User: An arginine on a target helix, met by aromatic, polar and acidic binder side chains, stands out at this site on a kinase-like protein from Bryobacterales.

Target: MRIVVLVGLPGSGKSSYLERMGVTGLSSDAIRLLLADDATDQTIHEQVFQTMRYLLRQRLAIGREVSYIDATNLRPEERRPYVGIGKSYGCQLEAVFFDVPLEVCRARNAARHRVVPEEAMVKMAAKLVPPTTAEGFDRVVVVG

Starting minibinder: SEEEERMRERFRSLVEWLKEQLPEMSPEEVRAFLEDVPFDELQGYSKDKKLIEEGRRLFQRMLAKARQ

This is the structural model for those sequences.
């Protein structure tokens, strides 16, 4: 079994990547919508990511071959829970880093139906730490 | 058996990784980790008594940090 952690800003190409793979990822935005009836509700962060981790564990329990973690996953501490779950289940662990310049992400984001505020984009870019195998990933794939 | 060897190696990999990660984990993160991963139950599948004892010591350190 394999866990693929996507890492990137809004507008960095995560959705297009999942479309090309023909898969539906475990999406923090989709879970936020399901829980709060509002995909932009940032007051339920803990519940969203607890649900994300629960759904991942359930997918592993029923033997799904590949699970995609579709969130920004900007920092090592945000990625660590998925690495821990993967190691406990004996999974292969992969990070896919969308190394796309902020300006390109901002342009794509501004053209989207659901727009992330530009101030939030800048703060996210400042928080972004590229993933490494030192975190426990078996490989890191860079796209962008 | 091959399954027993796979389970032992899986648990060893988890223990080694946690030893490296635990110093950087916040108490909140350790509490969340203990909810997600049944660490105590996983060590029960190993016949390697030395590995089990190492895992038990690590689990006690995690519990202590979770209380901070």
């Amino acid at each position: 079994m394999r866990i693929v952690v996507l890492v990137g800003l809004p507008g960095s190409g995560k959705s297009s990547y999942l479309e090309r793979m023909g898969v539906t990822g475990l999406s923090s935005d989709a879970i936020r919508l399901l829980l709060a009836d509002d995909a932009t509700d940032q007051t339920i962060h803990e519940q969203v990511f607890q649900t994300m981790r629960y759904l991942l564990r359930q997918r592993l329990a029923i033997g799904r071959e590949v699970s995609y973690i579709d969130a920004t996953n900007l920092r090592p501490e945000e990625r660590r829970p998925y690495v821990g779950i993967g190691k406990s289940y004996g999974c292969q662990l992969e990070a896919v880093f969308f190394d796309v310049p902020l300006e390109v992400c901002r342009a794509r984001n501004a053209a989207r139906h659901r727009v992330v505020p530009e101030e939030a984009m800048v703060k996210m870019a400042a928080k972004l730490v590229p993933p490494t195998t030192a975190e426990g990933f078996d490989r890191v794939v860079v796209v962008g | 058996s091959e399954e027993e060897e796979r389970m032992r190696e899986r648990f060893r990999s988890l223990v080694e990784w946690l030893k490296e990660q635990l110093p950087e984990m916040s108490p909140e993160e350790v509490r969340a980790f203990l909810e997600d991963v049944p660490f105590d139950e996983l060590q029960g599948y190993s016949k390697d008594k030395k590995l089990i004892e190492e895992g038990r010591r690590l689990f006690q350190r995690m519990l202590a940090k979770a209380r901070q």

How do they fit together?

Reply: Every structure and change in binding described here is predicted, with nothing measured. That arginine is target Arg80, contacted by binder Trp17, Gln21, Met25 and Glu29. Binder Asp36 pairs with target Arg53, while binder Arg10, Leu14, Val37 and Leu42 gather around target Ser88.

User: What does Glu53→Ala in the binder do in the first round?

Reply: Predicted binding is essentially unchanged. Neither side chain at this helix 4 position keeps contact with the target, and the starting design remains the running best.

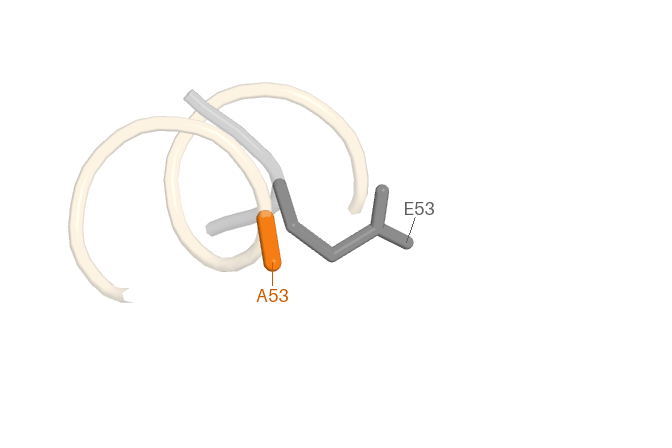
Glu53→Ala is shown with the old side chain gray and the new one orange; target residues, blue in close-ups, are too distant to appear. Each close-up shows one of several predicted models, with close polar atoms joined by dashes; some don't hold up in repeat predictions, and the text doesn't count them.

User: What about Glu28→Ala with Phe39→Tyr?

Reply: Predicted binding is improved, and both edits are carried forward. Helix 2 loses a charge and helix 3 gains a hydroxyl, but neither position steadily touches the target before or after. Binder Phe33 also loses contact with target Gly84. The contacts don't explain the gain, and neither edit can be credited alone.

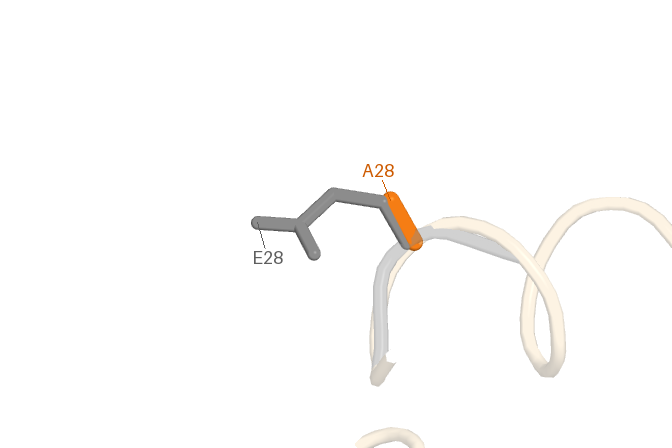
Glu28→Ala is shown with no target residue near enough to draw.

User: And Leu14→His with Leu42→Val?

Reply: The pair scores far below the running best. On helix 1, Leu14 only grazes target Gly84 and Lys87, whereas histidine rests against Lys87 and Ser88. On helix 3, the shorter valine gives up most of Leu42's contact with target Ser88. Binder Asp36 and Val37 lose target Ile85 and Ser88 respectively, despite added contacts around target Arg80. Disturbed hydrophobic packing is a plausible cause, though either edit could be responsible.

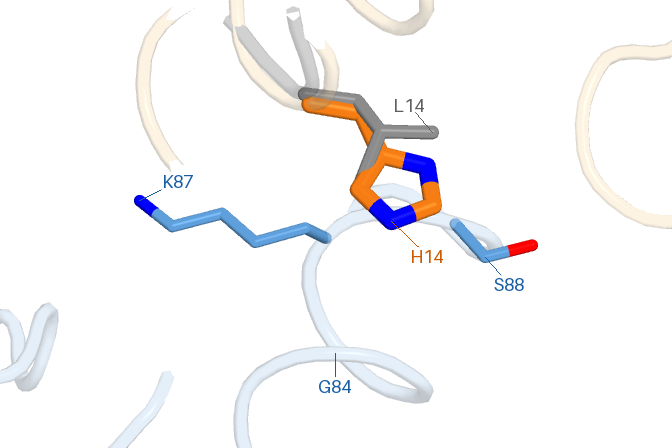
Leu14→His is shown beside target Gly84, Lys87 and Ser88.

User: How does Gln43→Met fare?

Reply: It is predicted to bind better and joins the running best. A polar amide on helix 3 becomes a flexible, nonpolar side chain. Neither has a lasting target contact, so the interface offers no direct explanation.

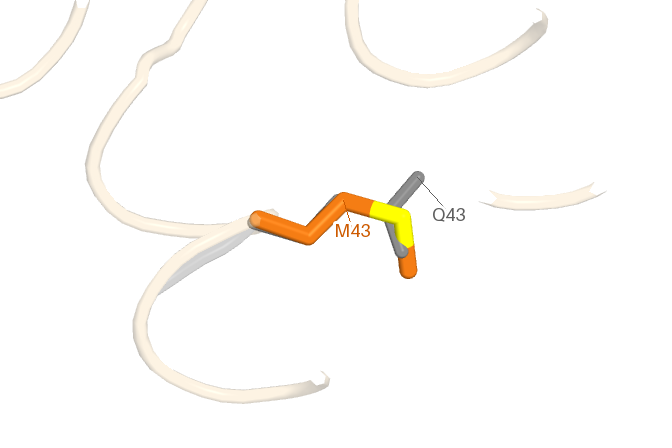
Gln43→Met is shown with no target residue within drawing range.

User: What happens with Asp36→Gln?

Reply: Predicted binding is reduced. In the running best, Asp36 on helix 2 forms salt bridges with target Arg53 and Arg57 and lies against Ile85. Glutamine still touches both arginines and hydrogen-bonds to Arg53, but loses the salt bridges and the Ile85 contact. A neutral amide seems a poorer partner for this positive patch.

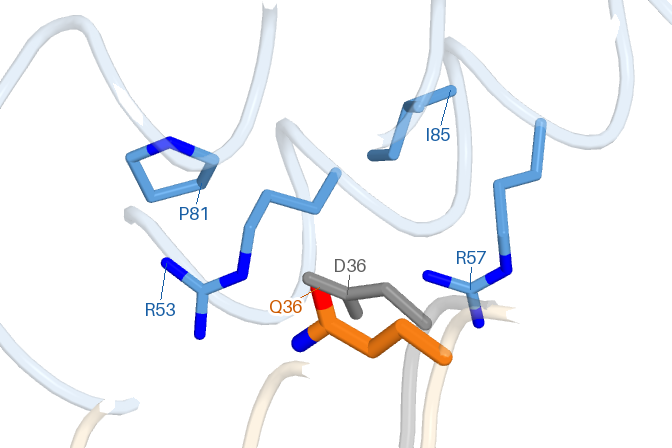
Asp36→Gln is shown with target Arg53, Arg57, Pro81 and Ile85.

User: And Arg10→Phe?

Reply: This variant is predicted to bind much worse. Arg10 on helix 1 lies along target Ser88, Tyr89 and Gly90, where a helix runs into a loop. Phenylalanine keeps Tyr89 and Gly90 but loses Ser88. A rigid ring may follow this edge less well than a long, flexible, polar side chain.

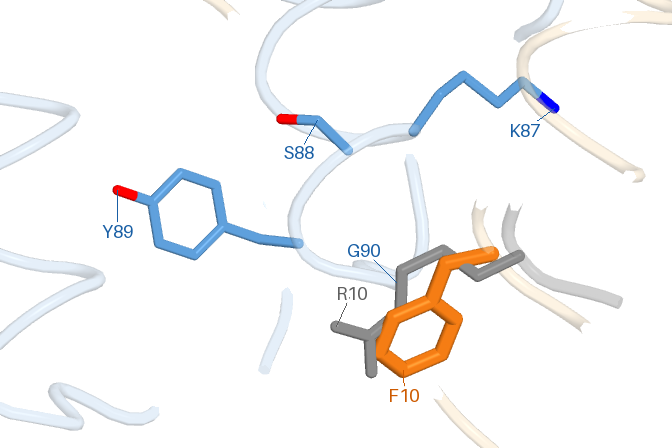
Arg10→Phe is shown against target Lys87, Ser88, Tyr89 and Gly90.

User: What does Val37→Ala do?

Reply: It scores below the running best. Val37, in the loop after helix 2, rests on target Ser88, which alanine hardly reaches. New contacts from binder Phe33 to target Gly84 and binder Asp36 to target Arg57 apparently don't make up for the missing bulk.

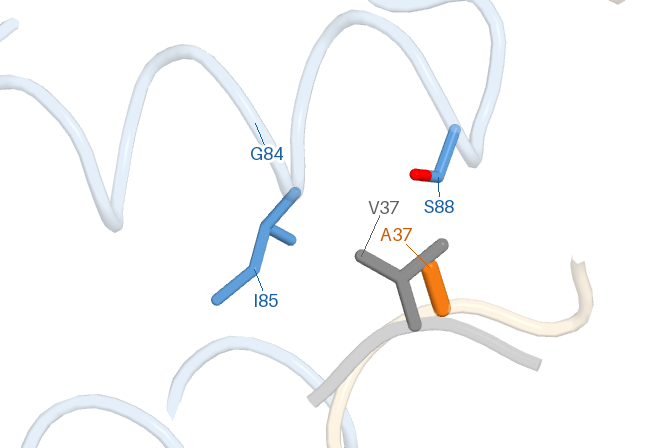
Val37→Ala is shown near target Gly84, Ile85 and Ser88.

User: How does the round with Glu29→Ile go?

Reply: Predicted binding is sharply reduced. Glu29 on helix 2 makes a salt bridge with target Arg80; isoleucine instead sits against Glu77, Arg80 and Pro81. Hydrogen bonds appear elsewhere, to target Arg80 and the Ala134 backbone, while binder Arg10 loses target Ser88. The charge pair appears to be worth more than the added packing.

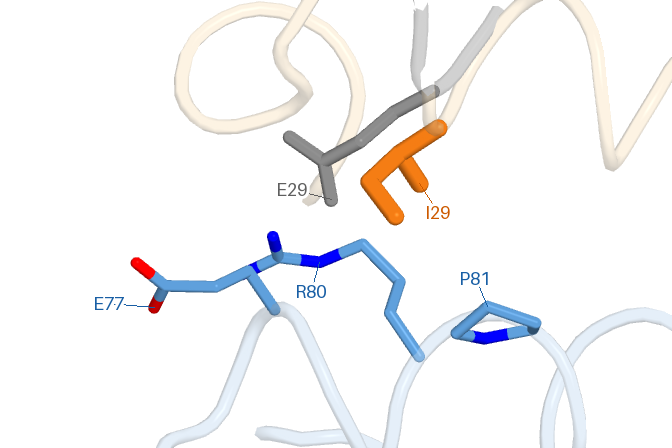
Glu29→Ile is shown with target Glu77, Arg80 and Pro81.

User: What about Ala32→Leu?

Reply: It scores about level with the running best and isn't kept. Ala32 on helix 2 only brushes target Arg53, whereas leucine leans on it, and binder Gln21 gains a hydrogen bond to the backbone of target Ala134. More contact brings no evident benefit here.

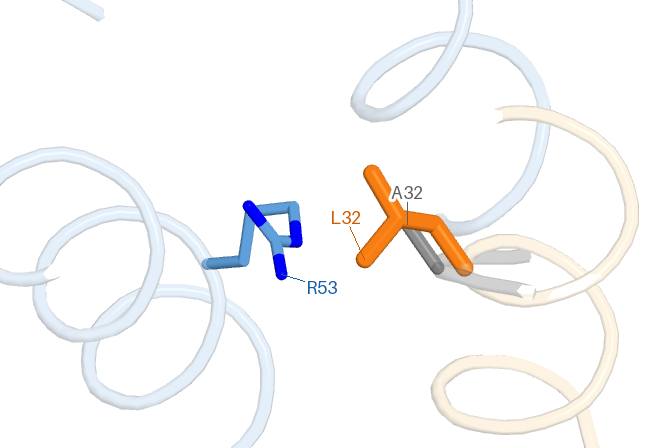
Ala32→Leu is shown beside target Arg53.

User: And Glu29→His together with Val37→Ala?

Reply: Together they are predicted to bind far worse. Histidine touches target Glu77 but gives up the Arg80 salt bridge, and alanine again scarcely reaches Ser88. Binder Arg10 also loses target Ser88, although binder Glu35 gains a salt bridge with target Arg53. Val37→Ala alone costs less, which suggests that replacing the glutamate adds to the damage.

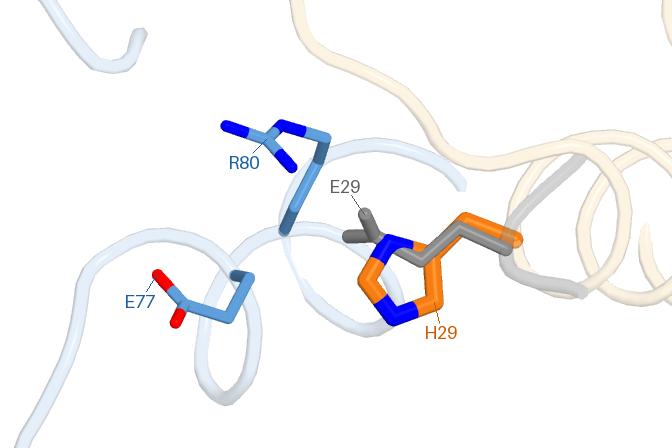
Glu29→His is shown with target Glu77 and Arg80.

User: What comes of Met25→Glu?

Reply: Predicted binding is greatly reduced. Met25, in the loop between helices 1 and 2, lies against target Arg80. The variant cannot be placed reliably on the target, so its contacts are unknown. An acid near an arginine sounds attractive, but this position may need methionine's nonpolar surface, especially with binder Glu29 already supplying a charge.

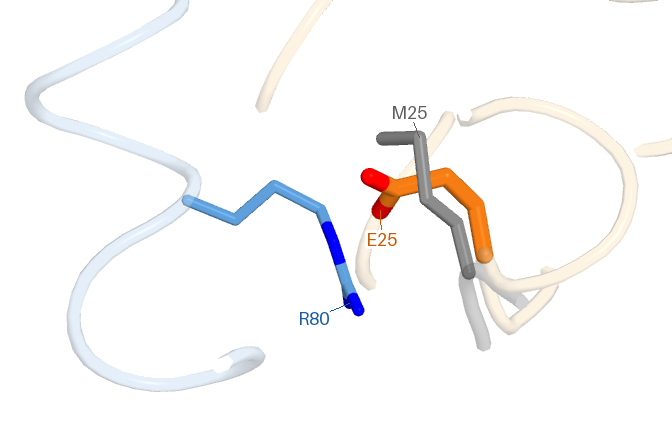
Met25→Glu is shown next to target Arg80.

User: How about Asp36→Ser?

Reply: That scores below the running best. Serine keeps the contact with target Ile85 but loses the salt bridges to Arg53 and Arg57. Its small, uncharged hydroxyl probably cannot stand in for a carboxylate.

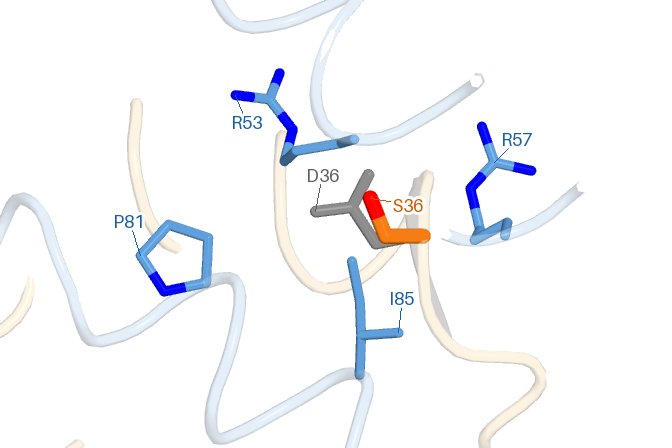
Asp36→Ser is shown among target Arg53, Arg57, Pro81 and Ile85.

User: And Phe59→Lys?

Reply: This edit improves predicted binding and is carried forward. Neither residue at this helix 4 position holds a contact with the target. Trading an aromatic ring for a charged side chain might suit the binder's own surface, but the contacts leave the reason open.

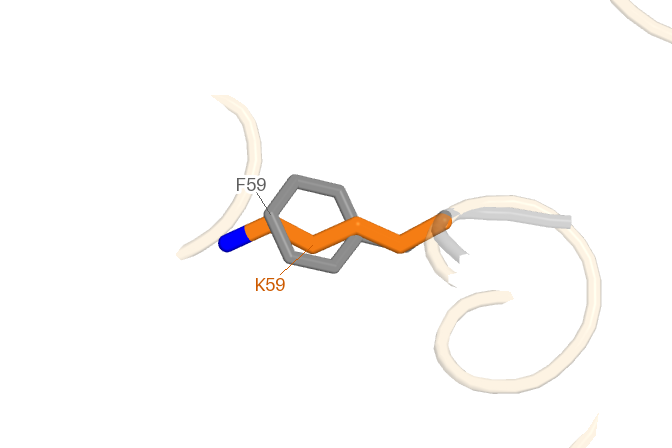
Phe59→Lys is shown with no target residue close enough to include.

User: What do Ala32→Lys and Asp36→Ala do together?

Reply: They score far below the running best. Where Ala32 skims target Arg53, lysine forms a salt bridge with target Glu46. Alanine at 36 keeps target Ile85 but loses the bridges to Arg53 and Arg57. Removing an acid while adding a positive charge near these arginines is probably unfavorable, though this round cannot separate the effects.

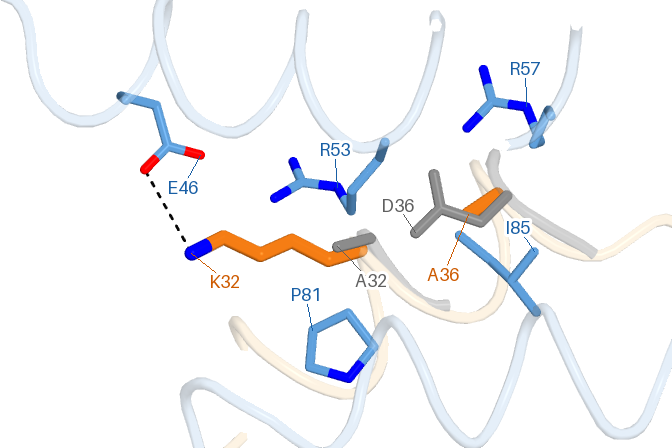
Asp36→Ala and Ala32→Lys are shown with target Glu46, Arg53, Arg57, Pro81 and Ile85.

User: What about Glu20→Asp with Asp36→Asn?

Reply: The pair is predicted to bind worse. Position 20 on helix 1 makes only glancing contact with target Ala134 either way. Asparagine at 36 touches target Arg53, Arg57 and Ile85 and hydrogen-bonds to Arg57, but the salt bridges are gone. Since it nearly matches aspartate in shape, lost charge is the likelier cause, although the other edit may contribute.

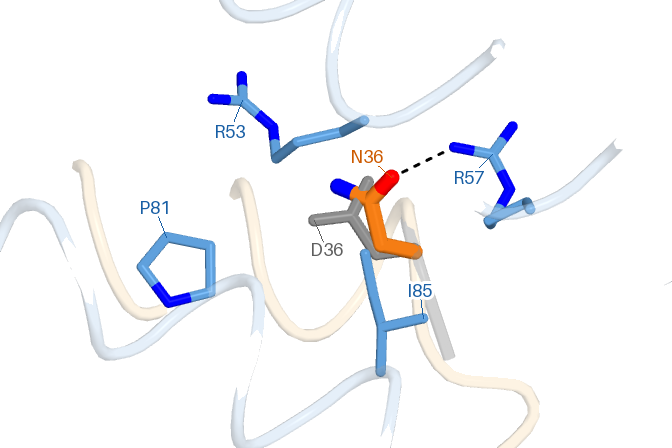
Asp36→Asn is shown facing target Arg53, Arg57, Pro81 and Ile85.

User: How does Gln21→Asn compare?

Reply: It reduces predicted binding. Gln21 on helix 1 hydrogen-bonds to target Arg80, while asparagine, one methylene shorter, makes only marginal contact. Reach seems to matter, even with new hydrogen bonds from binder Arg10 to the target Tyr89 backbone and from binder Glu35 to target Gln50.

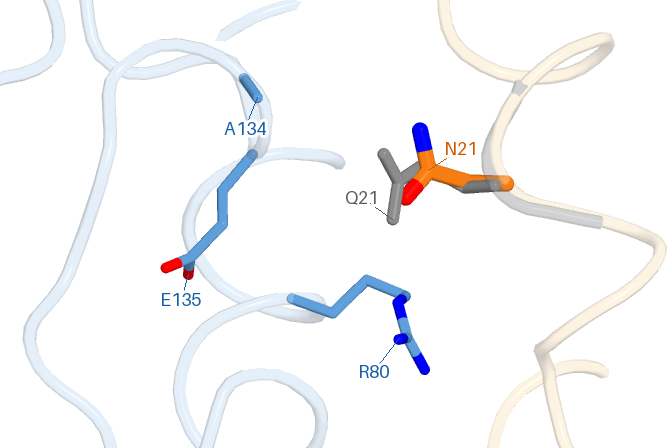
Gln21→Asn is shown with target Arg80, Ala134 and Glu135.

User: And Trp17→Phe with Asp36→Asn?

Reply: Predicted binding is much reduced. Trp17 on helix 1 covers target Arg80, Val83, Gly84 and Lys87 and hydrogen-bonds to the Glu135 backbone. Phenylalanine, smaller and lacking the ring NH, loses Lys87 and that bond. Asparagine again forfeits the salt bridges. The drop exceeds that of the other pair containing Asp36→Asn, suggesting a cost for losing tryptophan without isolating it.

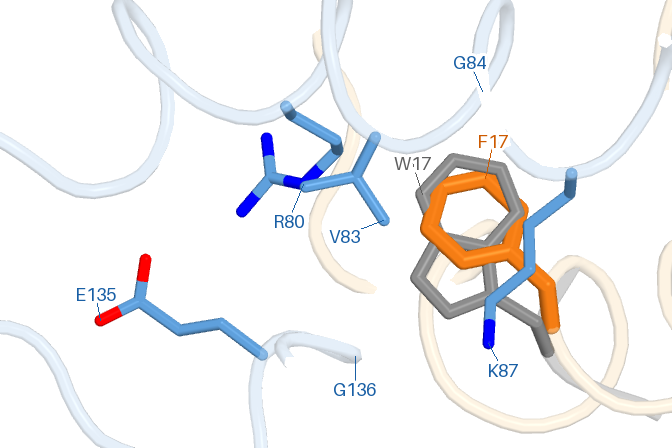
Trp17→Phe is shown with target Arg80, Val83, Gly84, Lys87, Glu135 and Gly136.

User: What does Asp36→Ile do?

Reply: It is predicted to bind worse. Isoleucine rests against target Arg53 and Ile85 but cannot form aspartate's salt bridges, and binder Val37 loses target Ser88. As with the polar replacements, the missing negative charge is a likely reason.

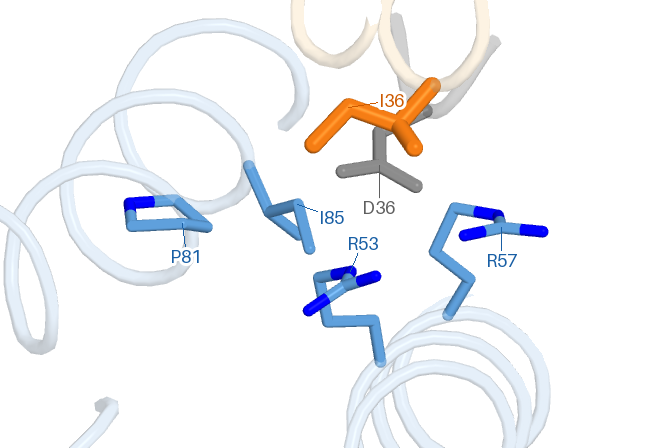
Asp36→Ile is shown beside target Arg53, Arg57, Pro81 and Ile85.

User: And Trp17→Lys?

Reply: The variant scores far below the running best. No dependable bound arrangement emerges, so lysine's contacts can't be described. It presumably fails to replace the broad ring over target Val83 and Gly84, and it would bring positive charge close to target Arg80 and Lys87.

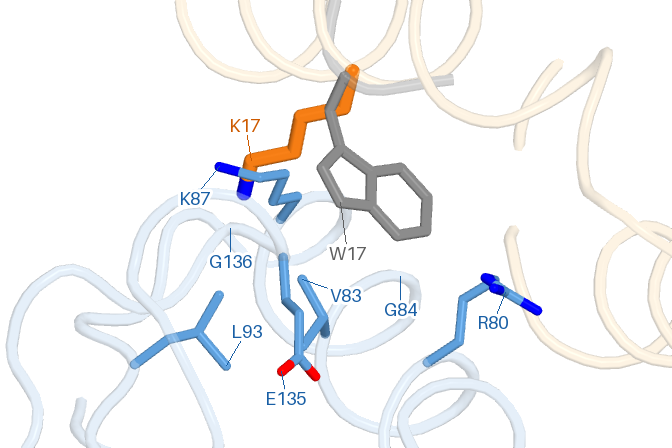
Trp17→Lys is laid onto the earlier design's pose, with target Arg80, Val83, Gly84, Lys87, Leu93, Glu135 and Gly136.

User: Which design is best overall?

Reply: The one carrying Glu28→Ala, Phe39→Tyr, Gln43→Met and Phe59→Lys: SEEEERMRERFRSLVEWLKEQLPEMSPAEVRAFLEDVPYDELMGYSKDKKLIEEGRRLKQRMLAKARQ

It is predicted to bind far better than the start, with a confidently modelled interface, although none of these edited residues steadily touches the target.

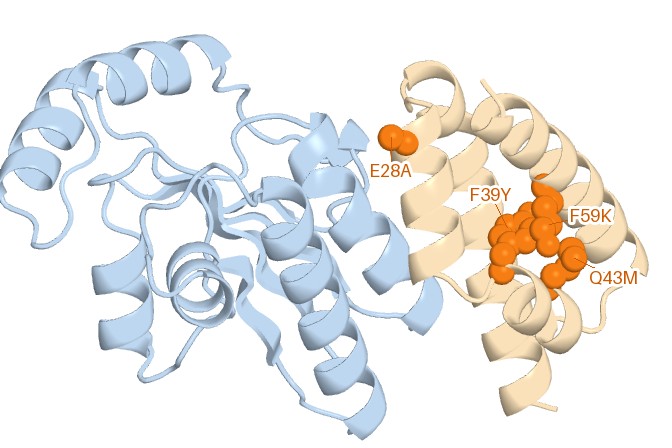
The whole final complex is shown with the target pale blue, the binder pale orange and side chains that differ from the start as orange spheres.

User: So what does this target want from a binder?

Reply: The predictions favor acids facing its arginines: binder Asp36 for target Arg53 and Arg57, and binder Glu29 for target Arg80. Around Arg80, they also favor the binder's Trp17, with its broad ring and hydrogen bond to the target backbone, the long amide of Gln21 and the nonpolar Met25. Near target Ser88, they favor the binder's flexible Arg10 and branched Val37, and probably Leu14 and Leu42, which are only changed together.

They weigh against neutralizing those acids, shortening side chains that just reach the target, or putting lysine at 17 or glutamate at 25. Added packing does not appear to replace a salt bridge. The predicted gains come from keeping this interface and editing positions outside it.